# A nanobody interface on a Marchantia SKP1 component protein

The surface covered by the nanobody was a largely helical face of the SKP1 component POZ domain-containing protein from Marchantia polymorpha. It mixed charged and hydrophobic side chains and was bordered by a short stretch of strand.

Target sequence: MDTEYTLKSGDGKMFEVGMEVVSHCQLLQFVIEDTCSSLIPTPMVNGETLRDFIKLAKAMDSHPEICKEYLLNVDLPILVQLIAAADYLICTKFLELAVKVANDRVSEESCLDMLNKHLSPSRSGHYANILVEMRSMKV

Starting nanobody (VHH) sequence: QVQLQESGGGLVQAGGSLRLSCKASGIISGIGSTTWYRQAPGKERELVALILGKDYTATVDSVKGRFTISRDNVQNTVYLEMNNLKPEDTAVYYCNADDVDSVKTYWGQGTQVTVSS

This is the structural model for those sequences.
């Protein structure tokens, strides 16, 4: 039996997902375990961002190169929204990829500013430290 | 309800071209993010190409440079242009798409592509 869950975006759009998406997102796993509900509100993620996140999450295991290429080419505001969504949903694998792409696309100052504006203080600090280490290794 | 119909498949010689269509019918606000998959006999369904958001497209490495995905928002149709076809491209091709306002995704019935050597 395929169990499907319904994600509700902040603007009320509804998307049906299975474990291939849920398995990437610790927040969704916690909500499912805690409530036993098949409807999961995600009020911090709008419908456009959630739609694209879901498609990318489905591709992440088999074709991570598609996810990376999308993140490299998408408009910067959209990249920021996806980083914020991955942070909110606690999707560590996606989040690490998206932050590394942001580091490659923008100056260190801009990347740190973006992280500080859109991530929790503990997550912003964590990824800022990773980015500093990655940049020092490029020498 | 919304239905997706694939068309444009058929038999073609190696090196040939086909253009697949995925057309949405029924009450639809607009065809949204769309993925083409294919499934060869005895194999798992695999991703071929996708279009996300307004105009971002990508194809998997095995078809890069040969296949192109595009969308016509007036016709509510997504296309997969397949060039320089090879026998290993033989499969049933499926589209999976959403409506920009819909609550779920939709699958088509599939269209057979057969590439002879």
């Amino acid at each position: 039996m395929d169990t499907e869950y319904t994600l509700k975006s902040g603007d009320g759009k509804m998307f049906e997902v299975g474990m291939e998406v849920v398995s990437h997102c610790q927040l969704l796993q916690f909500v499912i375990e805690d409530t036993c509900s098949s409807l999961i509100p995600t009020p911090m993620v709008n419908g456009e961002t959630l739609r694209d996140f879901i498609k990318l999450a489905k591709a992440m295991d088999s074709h991570p190169e598609i996810c990376k290429e999308y993140l490299l080419n998408v408009d910067l505001p959209i990249l920021v929204q996806l980083i914020a969504a991955a942070d909110y949903l606690i999707c560590t694998k996606f989040l690490e990829l998206a932050v590394k792409v942001a580091n490659d696309r923008v100056s260190e100052e801009s990347c740190l500013d973006m992280l500080n504006k859109h991530l929790s203080p503990s997550r912003s600090g964590h990824y800022a430290n990773i980015l500093v280490e990655m940049r020092s290794m490029k020498v | 309800q919304v239905q997706l119909q694939e068309s444009g498949g058929g038999l073609v010689q190696a090196g040939g071209s086909l253009r697949l269509s995925c057309k949405a019918s029924g009450i639809i606000s607009g065809i949204g993010s769309t993925t083409w998959y294919r499934q060869a006999p005895g194999k798992e369904r695999e991703l071929v190409a996708l279009i996300l958001g307004k105009d971002y497209t990508a194809t998997v490495d095995s078809v890069k440079g040969r296949f192109t995905i595009s969308r016509d928002n007036v016709q509510n149709t997504v296309y997969l242009e397949m060039n320089n076809l090879k026998p290993e491209d033989t499969a049933v091709y499926y589209c999976n798409a959403d409506d920009v306002d819909s609550v779920k995704t939709y699958w088509g019935q599939g269209t057979q592509v057969t590439v002879s050597s």

All structures and effects on binding described here were computed, and none was measured. Residues are numbered sequentially along each chain, not by an antibody scheme. Each candidate was made from the current lead, initially the starting design, and compared with it.

## The CDR loops

K54D, in CDR2, came out behind the starting design in the prediction. The edit reversed a charge, but neither version could be placed reliably on the target, so no contact explained the loss.

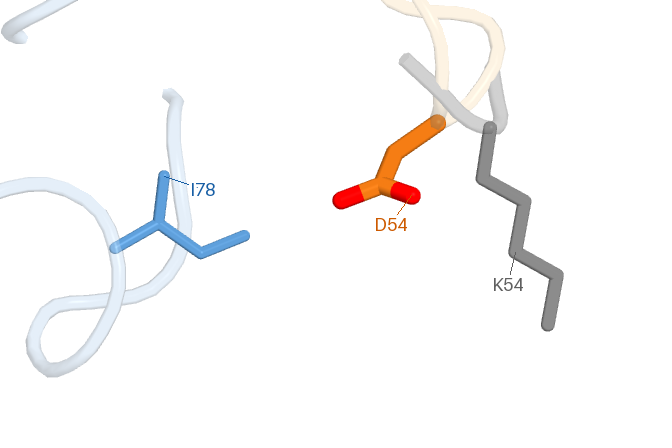
The K54D site near target Ile78, with the old side chain in gray, the new one in orange and target residues in blue. In every panel, a dashed line is a polar contact in that particular model; a bond that most other predictions lack is treated as absent in the text.

S102D, in CDR3, also scored below the starting design. A small hydroxyl side chain became a carboxylate, and the binding mode remained too uncertain to show why this was unfavorable.

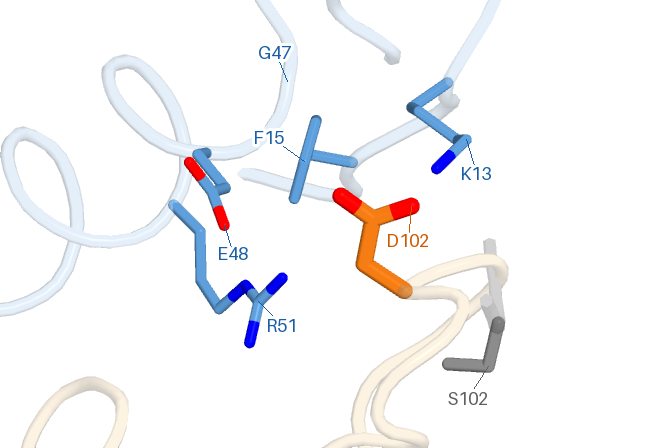
The S102D site with target Lys13, Phe15, Glu48 and Arg51.

L52W, in CDR2, was expected to reduce affinity. Tryptophan is much bulkier and more rigid than leucine, although without a dependable pose for either design, crowding could only be suspected.

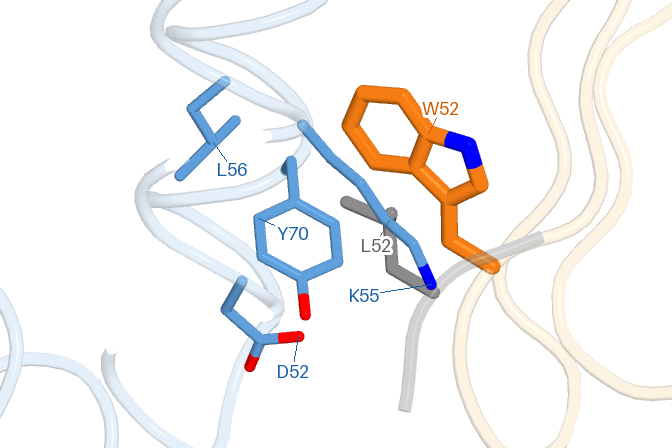
The L52W site with target Asp52, Lys55, Leu56 and Tyr70.

S33N, in CDR1, scored about level with the starting design. A defined pose did emerge, in which the binder's Asn33 hydrogen-bonded to target Asp52 and lay against target Lys55. The edit brought no predicted gain, however, and was not kept.

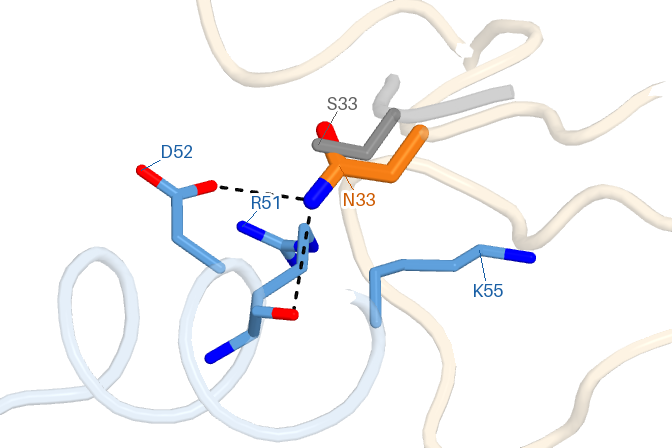
The S33N site with target Arg51, Asp52 and Lys55.

T105D, in CDR3, came out ahead in the prediction. Where the threonine design had no settled position, the new aspartate formed salt bridges with target Lys55 and Lys58. These lysines lie about one helical turn apart, and a carboxylate between them plausibly anchored the loop. This candidate became the current lead.

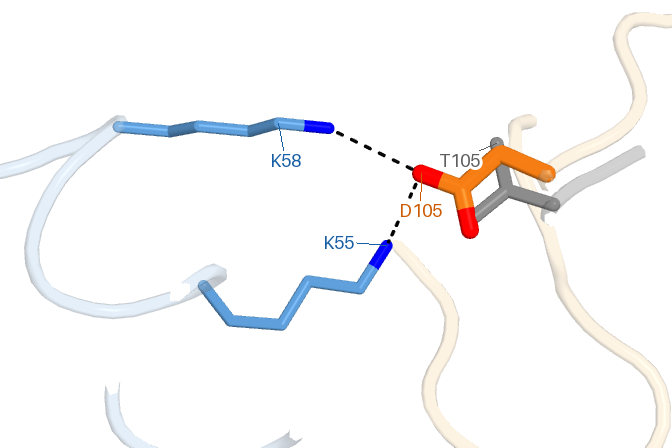
The T105D site with target Lys55 and Lys58.

## The helical face and the neighboring strand

L52Y, in CDR2, scored far below the current lead. The binder's Leu52 had nestled against target Lys55, Leu56 and Tyr70, a site that offers mostly nonpolar surface, including the lysine's aliphatic stem. With tyrosine, the complex no longer had a reliable pose, suggesting that the long, flat side chain fitted poorly.

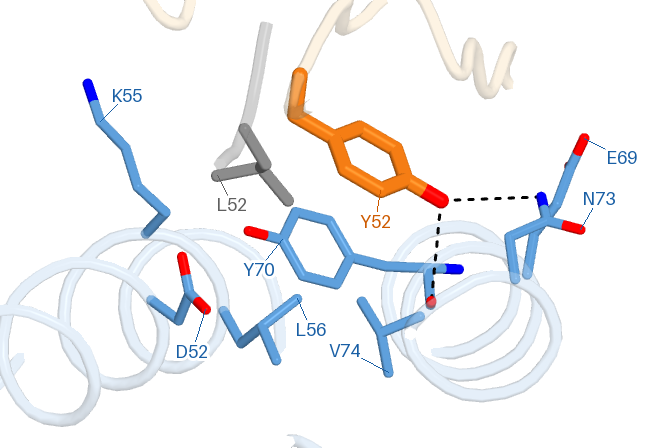
The L52Y site with target residues including Lys55, Leu56 and Tyr70.

L52R, at the same position, fell far behind in the prediction. Leucine's contacts with target Lys55, Leu56 and Tyr70 again gave way to an uncertain binding mode. Arginine probably shared the problem of excess length, while also bringing a positive charge to a nonpolar site beside a lysine.

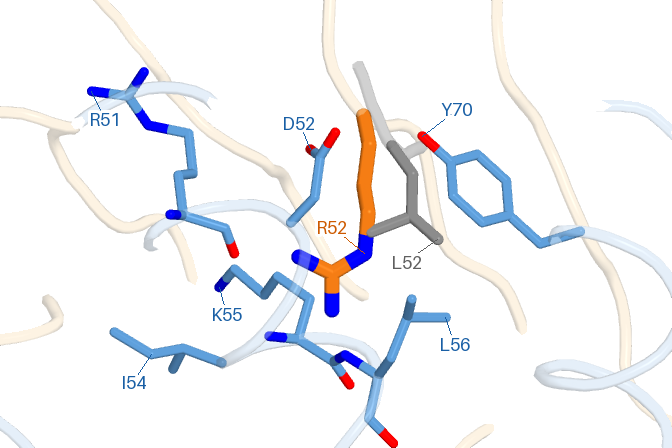
The L52R variant overlaid on the current lead's pose, with target residues including Lys55, Leu56 and Tyr70.

K104S, in CDR3, was expected to reduce affinity. The binder's Lys104 had rested against target Glu16, which the shorter serine only grazed. Binder Tyr56 gained a hydrogen bond to the backbone of target Glu69, but this did not compensate. The lysine's reach, and perhaps its positive charge near a glutamate, appeared useful.

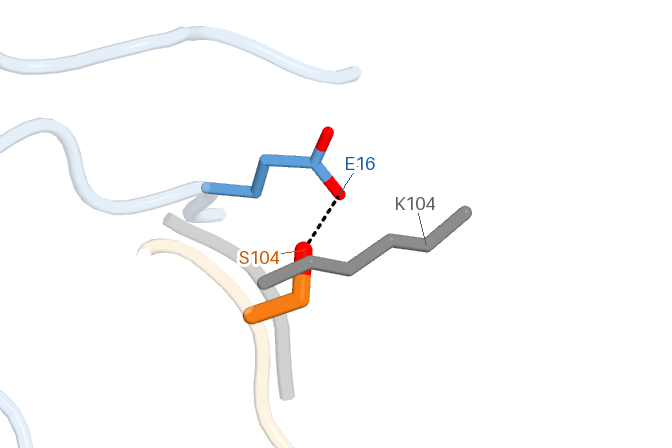
The K104S site with target Glu16.

L52F in CDR2, combined with K104R in CDR3, scored below the current lead. Phenylalanine kept leucine's contacts with target Leu56 and Tyr70 but exchanged Lys55 for Asp52. Arginine, despite retaining the charge, lost lysine's contact with target Glu16 and found no stable partner. The backbone of binder Ser102 gained a hydrogen bond to target Arg51, while binder Asn96 lost its bond to target Lys55. The loss could not be assigned to either edit alone.

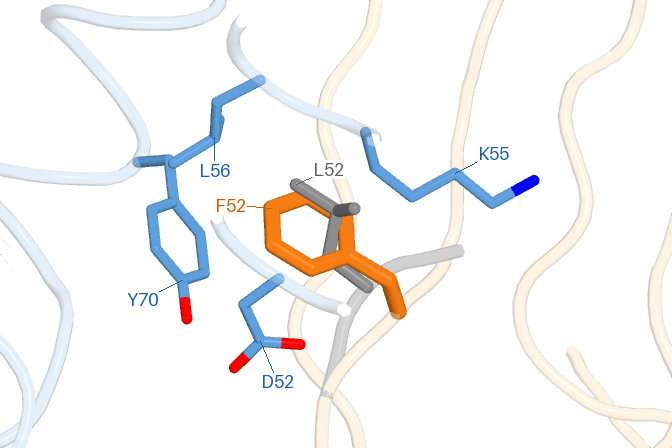
The L52F site in the L52F/K104R candidate, with target Asp52, Lys55, Leu56 and Tyr70.

## The charged patch and the hydrophobic rim

S33E, in CDR1, left the predicted affinity essentially unchanged. Serine had lain against target Arg51 and Lys55, whereas glutamate kept only Arg51, forming a salt bridge with it, and came close to the like charge of target Asp52. Binder Asp98 gained a salt bridge to target Lys55, but hydrogen bonds from binder Asn96 to Lys55 and from the binder's Val100 backbone to Arg51 disappeared. Gains and losses seemed to cancel, and the edit was not kept.

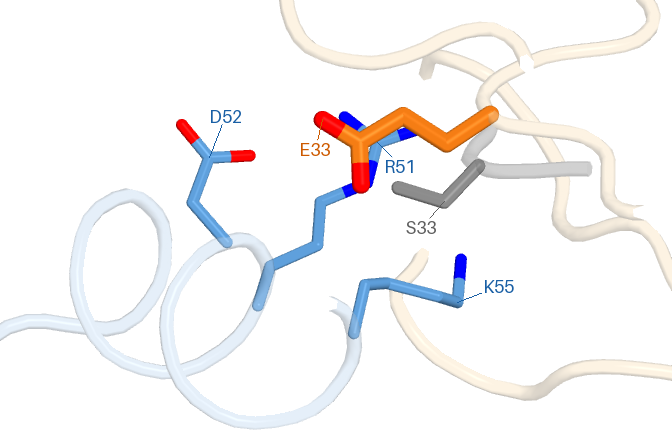
The S33E site with target Arg51, Asp52 and Lys55.

Y56I in CDR2, combined with V103G in CDR3, was expected to enhance affinity. Binder Tyr56 had contacted target Glu69, Tyr70 and Asn73. Isoleucine kept the latter pair and met Val74 in place of Glu69, a more hydrophobic setting suited to an aliphatic side chain. Binder Val103 had leaned on target Met14, whereas glycine only brushed Met14, Phe15 and Arg51.

Elsewhere, binder Ser33 gained a hydrogen bond to target Asp52, binder Leu52 came against that same aspartate, and binder Leu47 shifted from target His63 to Ile66. A better fit at position 56 or a more flexible CDR3 could have let the nanobody reseat, but neither edit was tested alone. Both were carried forward in the current lead.

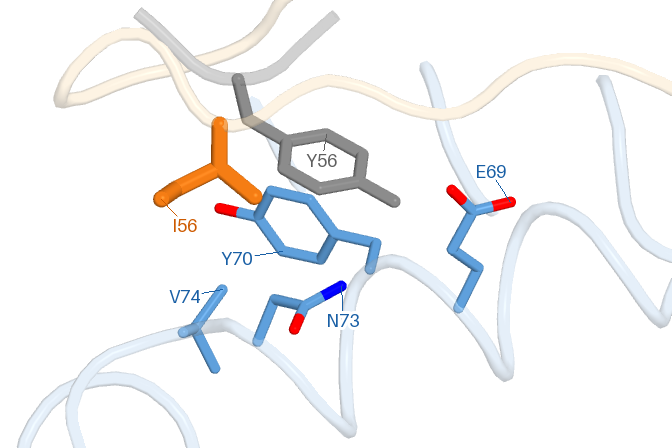
The Y56I site in the Y56I/V103G candidate, with target Glu69, Tyr70, Asn73 and Val74.

K54D, in CDR2, scored far below the current lead. The binder's Lys54 had only skimmed target Ile78, yet with aspartate the complex could not be placed reliably. So slight a contact did not explain the drop. An effect on loop shape or longer-range electrostatics would fit both this result and the earlier one at this position.

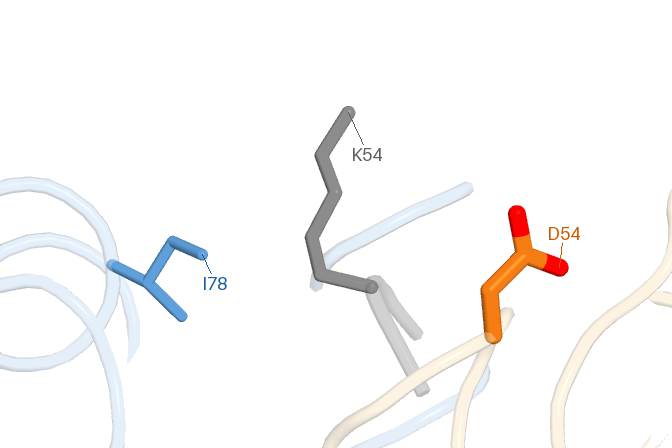
The K54D variant overlaid on the current lead's pose, with target Ile78.

S33N, in CDR1, came out ahead in the prediction on this background. Serine had touched target Arg51 and Lys55 and hydrogen-bonded to Asp52. Asparagine preserved the Asp52 bond and the Lys55 contact, and also hydrogen-bonded to the backbone of Arg51. Binder Leu52 and the Gly53 backbone lost their interactions with target Asp52, and binder Asp98 lost its packing against target Arg51.

A neutral amide can offer more hydrogen bonds than serine without repelling the aspartate, as glutamate may have done. Because the same edit had been neutral in the starting design, its benefit probably depended on the intervening edits. This candidate became the current lead.

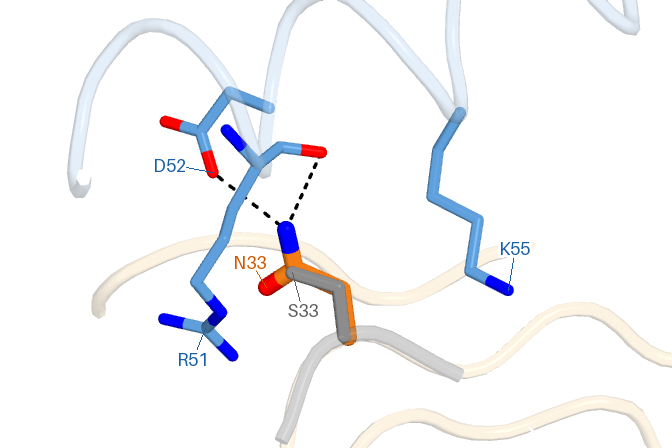
The S33N site with target Arg51, Asp52 and Lys55.

## The CDR2 packing surface

L52F, made alone in CDR2, was expected to reduce affinity sharply. Phenylalanine touched the same target residues as leucine, namely Lys55, Leu56 and Tyr70, but the surrounding interface changed. Binder Asn33 traded its packing against target Lys55 for a backbone hydrogen bond, binder Leu47 lost contact with target Ala59, and the binder's Thr59 backbone lost its hydrogen bond to target Glu69. The ring may have displaced its neighbors, consistent with the poor showing of every larger residue tried here.

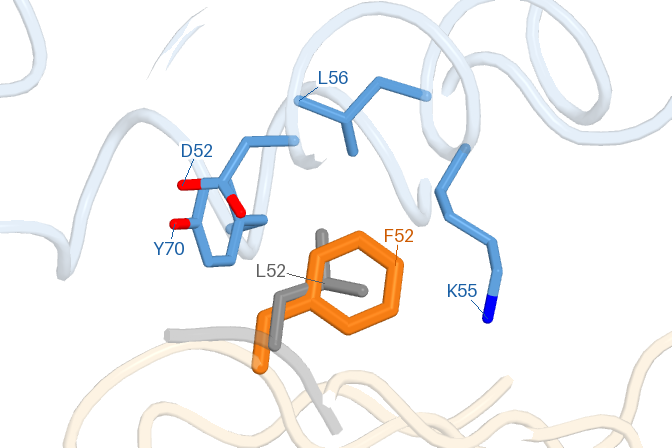
The L52F site with target Asp52, Lys55, Leu56 and Tyr70.

L52F combined with A58Y, both in CDR2, came out far behind in the prediction. Phenylalanine again retained leucine's partners. Binder Ala58 had sat against target Ile66 and Glu69, but tyrosine kept only Ile66. The binder's Leu47 contact with target Ala59 and its Thr59 bond to target Glu69 were lost again, along with the contact between binder Val60 and target His63. Since L52F alone had already caused a large drop, the result showed only that A58Y did not rescue it.

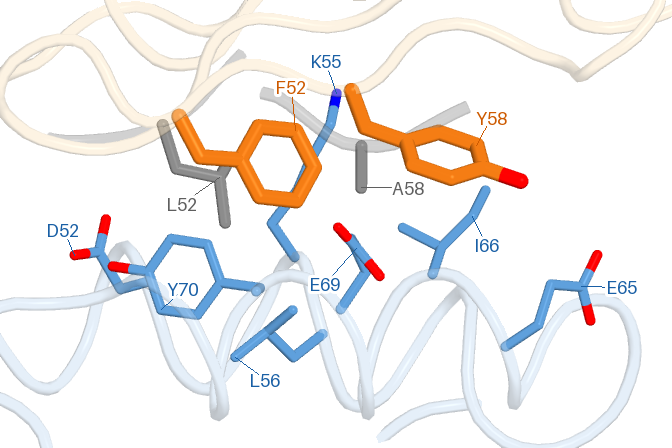
The L52F and A58Y sites with target residues including Lys55, Leu56, Ile66, Glu69 and Tyr70.

## The interface as a whole

The best design carried S33N, Y56I, V103G and T105D. It scored far above the starting design, and its interface was predicted with moderate confidence.

Final nanobody sequence: QVQLQESGGGLVQAGGSLRLSCKASGIISGIGNTTWYRQAPGKERELVALILGKDITATVDSVKGRFTISRDNVQNTVYLEMNNLKPEDTAVYYCNADDVDSGKDYWGQGTQVTVSS

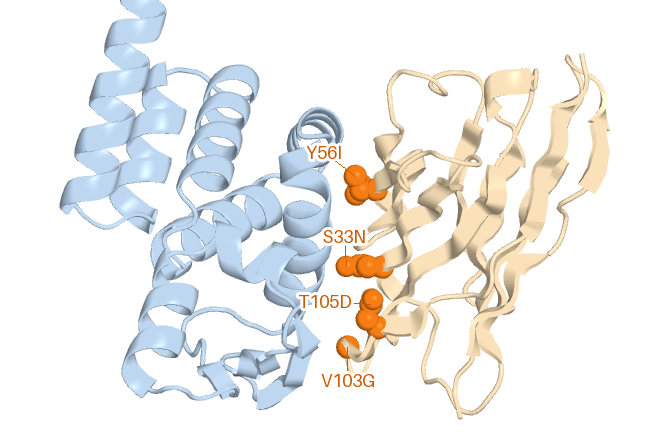
The whole final complex, with the target in pale blue, the binder in pale orange and side chains that differ from the start as orange spheres.

At the target's charged patch, the predictions favored an aspartate at binder position 105, facing Lys55 and Lys58, and a neutral amide at position 33, bonding to Asp52 and the Arg51 backbone. Binder Asp98 added a salt bridge to target Arg51, and binder Asn96 a hydrogen bond to target Lys55.

On the adjoining nonpolar surface, they favored a compact aliphatic side chain, with binder Leu52 against target Lys55, Leu56 and Tyr70. Binder Ile56 lay against target Tyr70 and Asn73, although its benefit was seen only together with Gly103. Binder Leu47, Leu50, Ala58 and Val60 covered target Ile66, while the binder's Thr59 backbone and framework Lys64 engaged target Glu69. Framework Asp61 remained near the like charge of target Glu65, and no edit tested it.

The predictions disfavored aromatic residues or arginine at binder position 52, aspartate at 54 or 102, and shortening Lys104 to serine. Added negative charge was favored only at position 105, where it met the target's lysines, and brought no net gain at position 33, where it also approached the target's Asp52.